The target is Protein UXT from Fistulifera solaris.

Target sequence: MDSLDIEEKGDEYAKFLRTVLQPNLDAALQKEREVQQEIQDYEELIGNLRAGIPSHLSVDLGYKKIHCNATVEANQHVFVNVGMGFHVEFEVGEAIEFCEQRVRFFRSQVLPKRTKDSDTIRQHIRESEMILDAIASGIK

Starting binder: MSKSEEVEELAEELKARIRSIGEKLGTSPKEVRAQIRKLLNLLFEALEKAEHDGDDEEAIRILEEAIDEADDFLS

All structures and binding outcomes here are computed, and none has been tested by experiment.

## Mutant 1

R37V and E57D come together. Binder Arg37 lies against target Phe90 and Phe98 and forms salt bridges with Glu94 and Glu97, while binder Glu57 makes no lasting contact. With only these changes, would binding remain the same?

Prediction: No, it would increase, so this becomes the parent sequence. Val37 gives up the salt bridges but keeps both aromatic contacts, and Asp57 stays off the interface. A compact hydrophobic group may suit those rings, though neither mutation is tested alone.

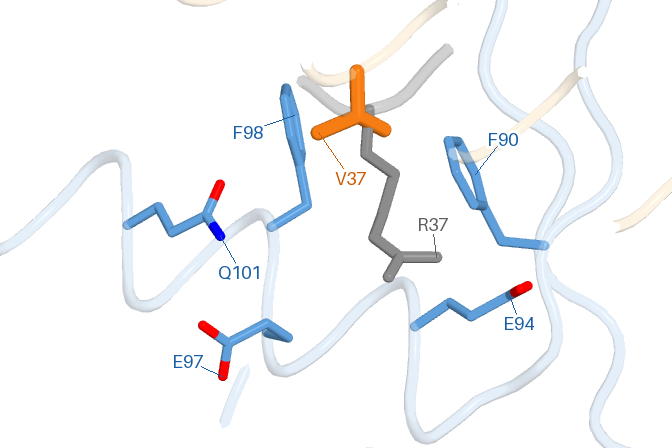
R37V near target Phe90, Glu94, Glu97 and Phe98, with the old side chain gray, the new one orange and target residues blue. Throughout, dashed lines are the polar contacts of just the one model drawn; the discussion ignores those that don't recur across predictions.

## Mutant 2

Binder Asp56 has no steady partner on the target. Is D56Y likely to make the binder stickier?

Prediction: No, likely unchanged, and the parent sequence stays. Tyr56 finds no partner either, which probably explains the indifference.

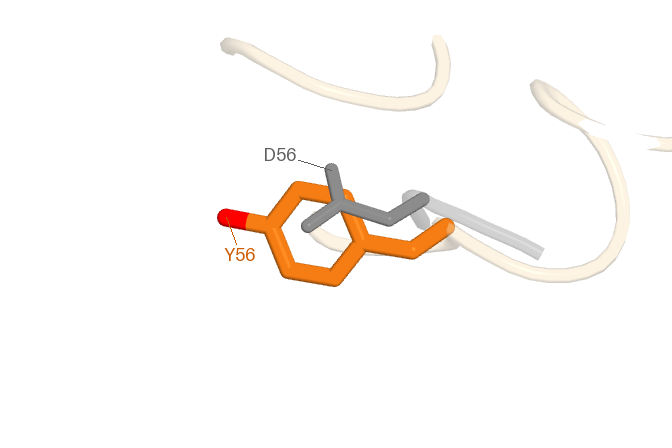
D56Y, with no target residue close enough to draw.

## Mutant 3

Binder Arg33 rests on target Val88 and Phe90 and pairs with Glu94. Binder His52 touches target Lys113 and hydrogen-bonds to Arg114 and Asp117. Claim: R33L with H52Y binds better than the parent sequence. Agree or disagree?

Prediction: Disagree; it binds worse. The model cannot place this binder reliably. Lost polar pairing is a plausible cause, but there are no trustworthy contacts to check.

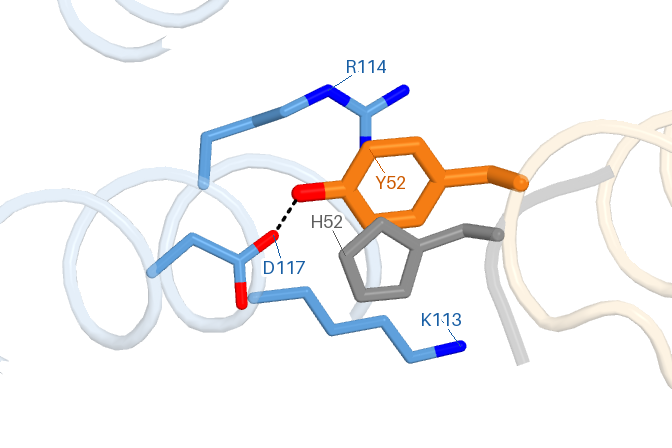
H52Y near target Lys113, Arg114 and Asp117.

## Mutant 4

Binder Ser4 only grazes target Tyr63. If S4A were the sole difference, would binding remain the same?

Prediction: Yes, about the same, so the parent sequence stands. Ala4 has no regular contact, and the serine probably contributes little.

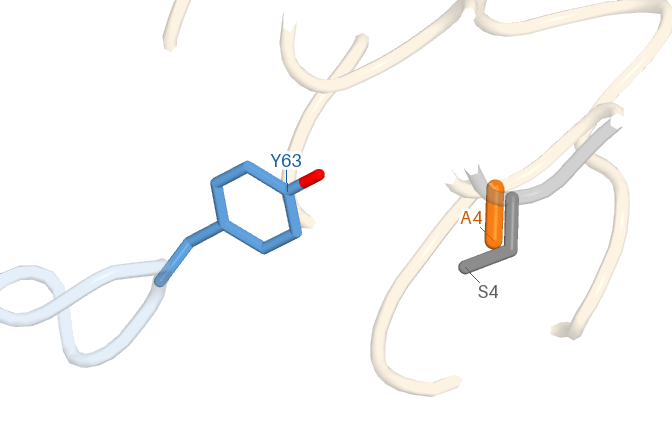
S4A near target Tyr63.

## Mutant 5

R33L removes the binder arginine that meets target Val88, Phe90 and Glu94, and L47S removes a leucine resting on target Tyr63. Is the pair likely to make the binder stickier?

Prediction: No, likely less sticky. Again the binder's placement is uncertain. Sharing R33L with mutant 3 casts suspicion on losing the arginine, but serine also sacrifices hydrophobic surface.

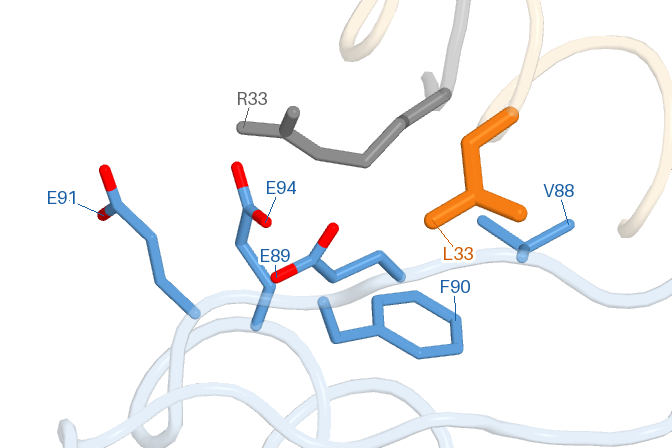
R33L near target Val88, Phe90, Glu91 and Glu94.

## Mutant 6

Binder Arg19 leans on target Met84 and Phe86. Claim: R19V is a better binder than the parent sequence. Agree or disagree?

Prediction: Disagree; it is about equal, and is set aside. Val19 touches the same residues, suggesting that nonpolar contact matters more here than charge.

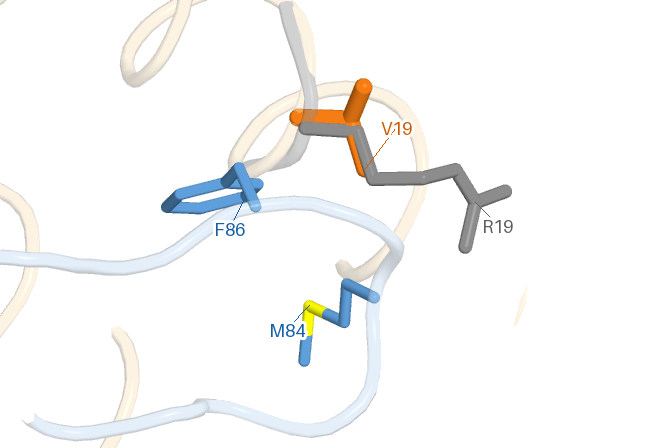
R19V near target Met84 and Phe86.

## Mutant 7

Binder Leu40, in the second helix, only brushes target Val82 and Met84. Would L40I alone leave binding the same?

Prediction: No, it would increase greatly, giving a new parent sequence. Ile40 settles against target Val82 and Phe86, and the binder shifts. Binder Lys15 now reaches target Phe86, and binder Asn41 gains a hydrogen bond to target Arg102. Branching nearer the backbone may fill this hydrophobic patch more snugly.

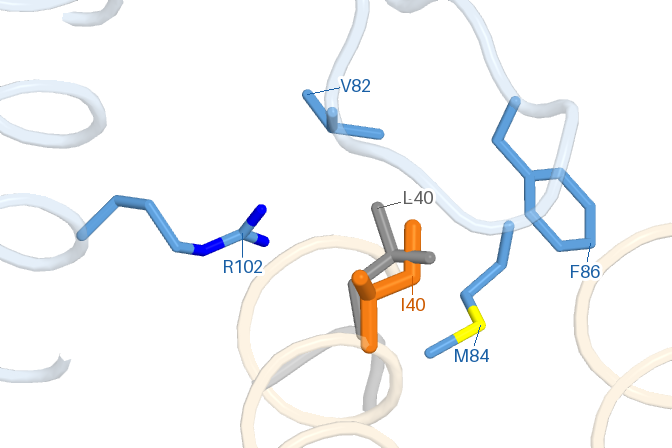
L40I near target Val82, Met84, Phe86 and Arg102.

## Mutant 8

Binder Glu45 makes only glancing contact with target Phe105. Is E45I likely to make the binder stickier?

Prediction: No, likely less sticky. Ile45 does pack against the ring, but the binder loses its Lys15 contact with target Phe86 and its Arg33 salt bridge to target Glu91. These distant losses may outweigh the local gain.

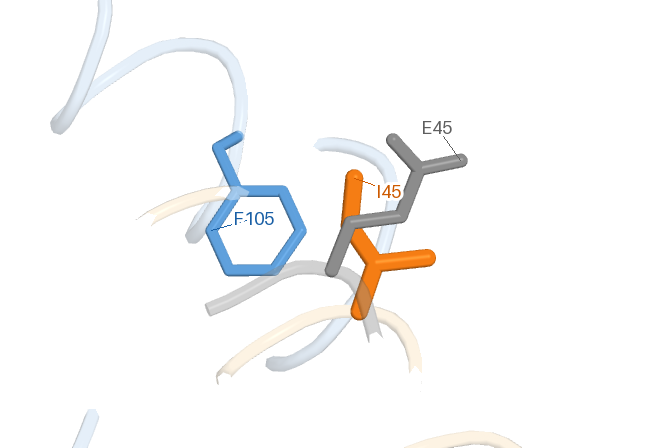
E45I near target Phe105.

## Mutant 9

Binder Arg33 now pairs with target Glu91 and Glu94, while binder Phe44 nestles among target Gly83, Met84, Arg102 and Phe105. Claim: R33M with F44L improves on the parent sequence. Agree or disagree?

Prediction: Disagree; it binds worse. Met33 keeps only target Val88, and Leu44 no longer reaches Gly83 or Met84. The missing charge, the smaller side chain or both could be responsible.

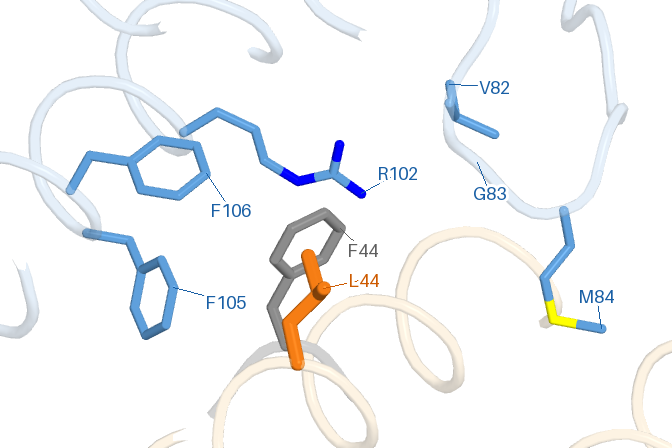
F44L near target Gly83, Met84, Arg102 and Phe105.

## Mutant 10

Binder Asn41 hydrogen-bonds to target Gln101 and Arg102. If N41A were the only difference, would binding remain the same?

Prediction: No, it would decrease sharply. Ala41 loses touch with the target. An amide can both donate and accept hydrogen bonds, whereas a methyl does neither, so the asparagine probably anchors the binder to this target helix.

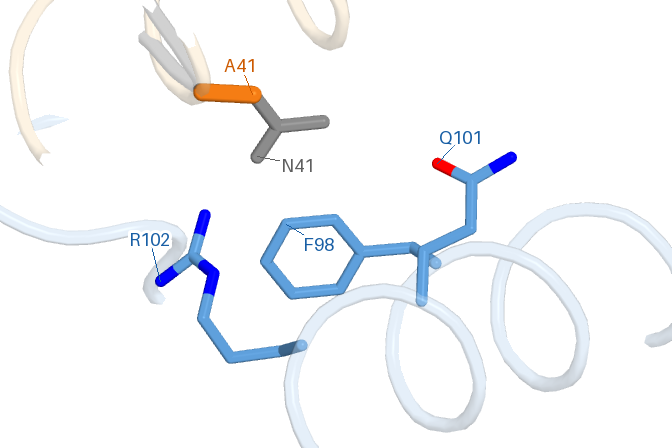
N41A near target Phe98, Gln101 and Arg102.

## Mutant 11

Binder Ile40 sits against target Val82 and Phe86. Is I40Y likely to make the binder stickier?

Prediction: No, likely unchanged, and isoleucine stays. Tyr40 reaches target Ile66, Met84 and Phe98 and hydrogen-bonds to the Val82 backbone, but several binder contacts with Phe86 vanish. The ring seems to fill the patch differently, with gains and losses cancelling.

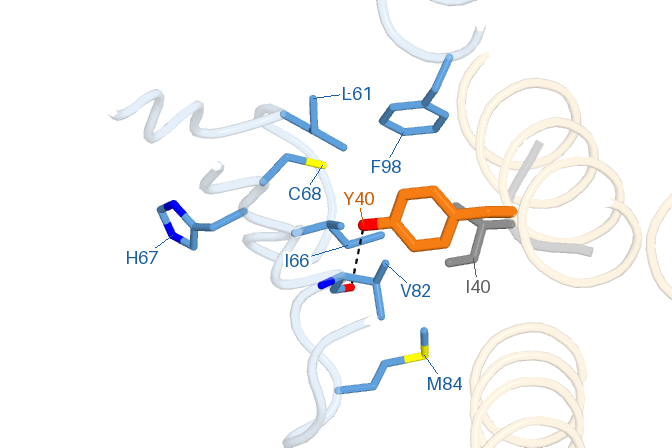
I40Y near target Ile66, Val82, Met84 and Phe98.

## Mutant 12

Neither Glu13 nor Asp56 of the binder steadily touches the target. Claim: E13R with D56Y binds better than the parent sequence. Agree or disagree?

Prediction: Agree, it binds better, and both mutations carry forward. Neither new residue engages the target, so contacts offer no explanation. The earlier neutrality of D56Y hints at E13R, but that result comes from a different parent sequence.

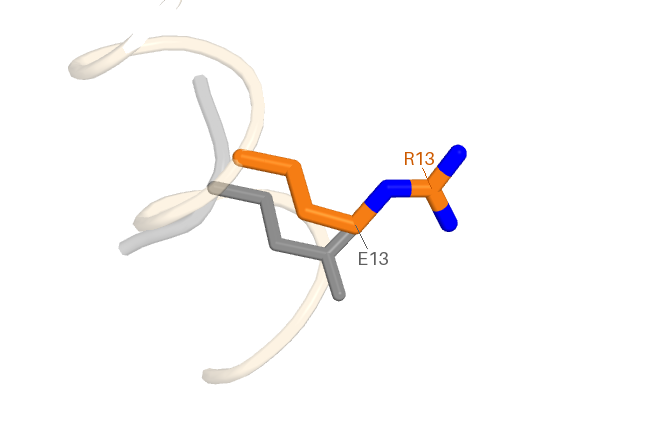
E13R, with no target residue near enough to show.

## Mutant 13

R33Y replaces the binder's partner for target Glu91 and Glu94. E48V replaces a glutamate that touches target Val110 and pairs with Lys113 and Arg114. With only these mutations, would binding remain the same?

Prediction: No, it would fall steeply. The binder shifts, leaving Tyr33 on target Val88 and Val48 on target Phe105. This packing apparently cannot replace salt bridges at both ends of the helix, though each mutation's share is unknown.

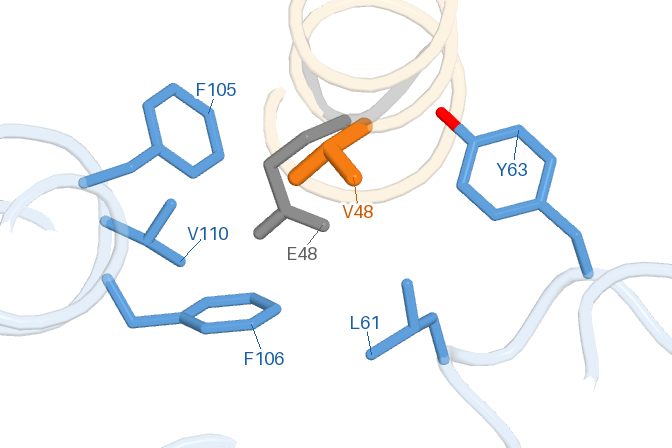
E48V near target Phe105, Phe106 and Val110, with the old binder laid onto the new pose.

## Mutant 14

Binder Arg33 pairs with target Glu91 and Glu94, and binder Phe44 contacts target Gly83, Met84, Arg102 and Phe105. Are R33H and F44D together likely to make the binder stickier?

Prediction: No, likely far less sticky. His33 trades its salt bridges for a hydrogen bond to the target's Glu89 backbone. Asp44 pairs with target Arg102 but leaves Gly83 and Met84, and binder Asn41 lets go of target Gln101. Either mutation may contribute.

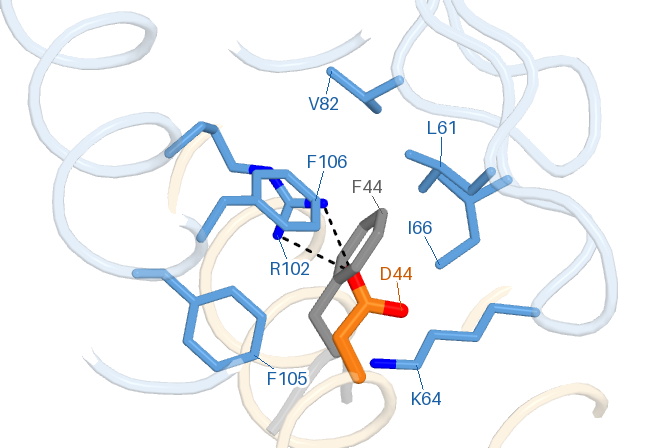
F44D near target Val82, Arg102, Phe105 and Phe106.

## Mutant 15

Binder Leu25, in the first helix, has no persistent target contact. Claim: L25F binds better than the parent sequence. Agree or disagree?

Prediction: Agree, it binds better and becomes the parent sequence. Phe25 also stays off the target, and binder Arg33 even loses its salt bridge to target Glu91. The contacts do not account for the gain.

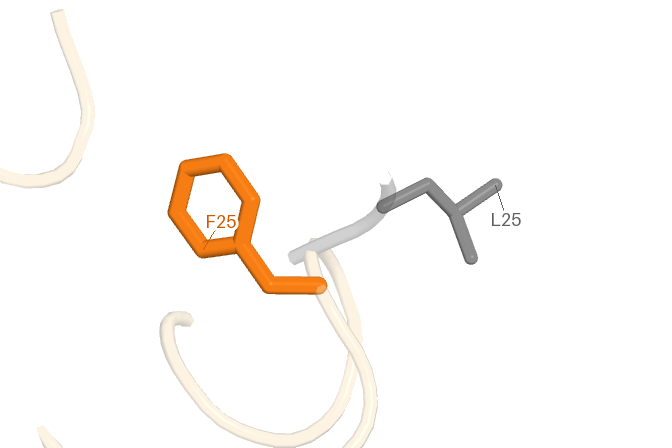
L25F, with no target residue within drawing range.

## Mutant 16

Binder Phe44 still lies among target Gly83, Met84, Arg102 and Phe105. Would F44E alone leave binding the same?

Prediction: No, it would decrease greatly, so the parent sequence stands. Glu44 touches target Met84 and pairs with Arg102, but loses Gly83 and Phe105, while binder Asn41 forfeits its hydrogen bonds. Together with the leucine and aspartate mutants, this suggests that the site needs a broad ring more than a complementary charge.

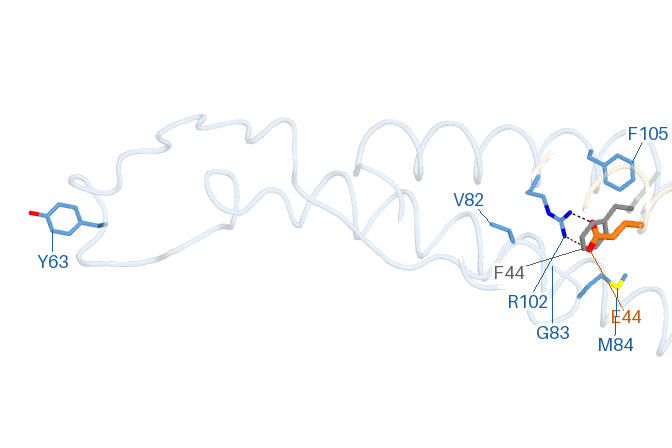
F44E near target Gly83, Met84, Arg102 and Phe105.

## What the predictions favor

The best design is mutant 15, carrying E13R, L25F, R37V, L40I, D56Y and E57D. It has a confidently modelled interface and is predicted to bind far better than the start.

Final binder: MSKSEEVEELAERLKARIRSIGEKFGTSPKEVRAQIVKLINLLFEALEKAEHDGDYDEAIRILEEAIDEADDFLS

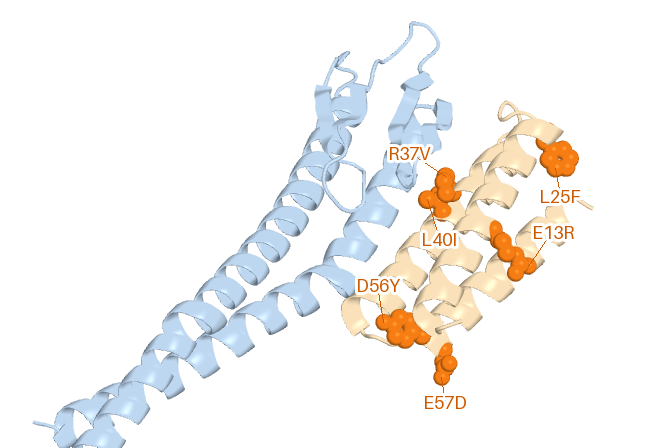
The final complex, with the target pale blue, the binder pale orange and side chains that differ from the start as orange spheres.

The binder's second helix carries most of the interface. In its middle, the predictions favor well-fitted hydrophobic side chains: Val37 against target Phe90 and Phe98, isoleucine or tyrosine at 40 in the patch around target Val82 and Phe86, and Phe44 between target Met84 and Phe105. Beside them, binder Asn41 supplies an amide for target Gln101 and Arg102.

Toward the ends, they favor complementary charges: binder Arg33 for target Glu94, and binder Glu48 for target Lys113 and Arg114, although these positions are only ever changed alongside others. Binder positions 4 and 19 tolerate the small nonpolar residues tried.

The predictions argue against placing an acid at binder position 44, removing the amide at 41 or swapping Glu45 for isoleucine. On this target, a new contact is worth little if it unsettles those already in place.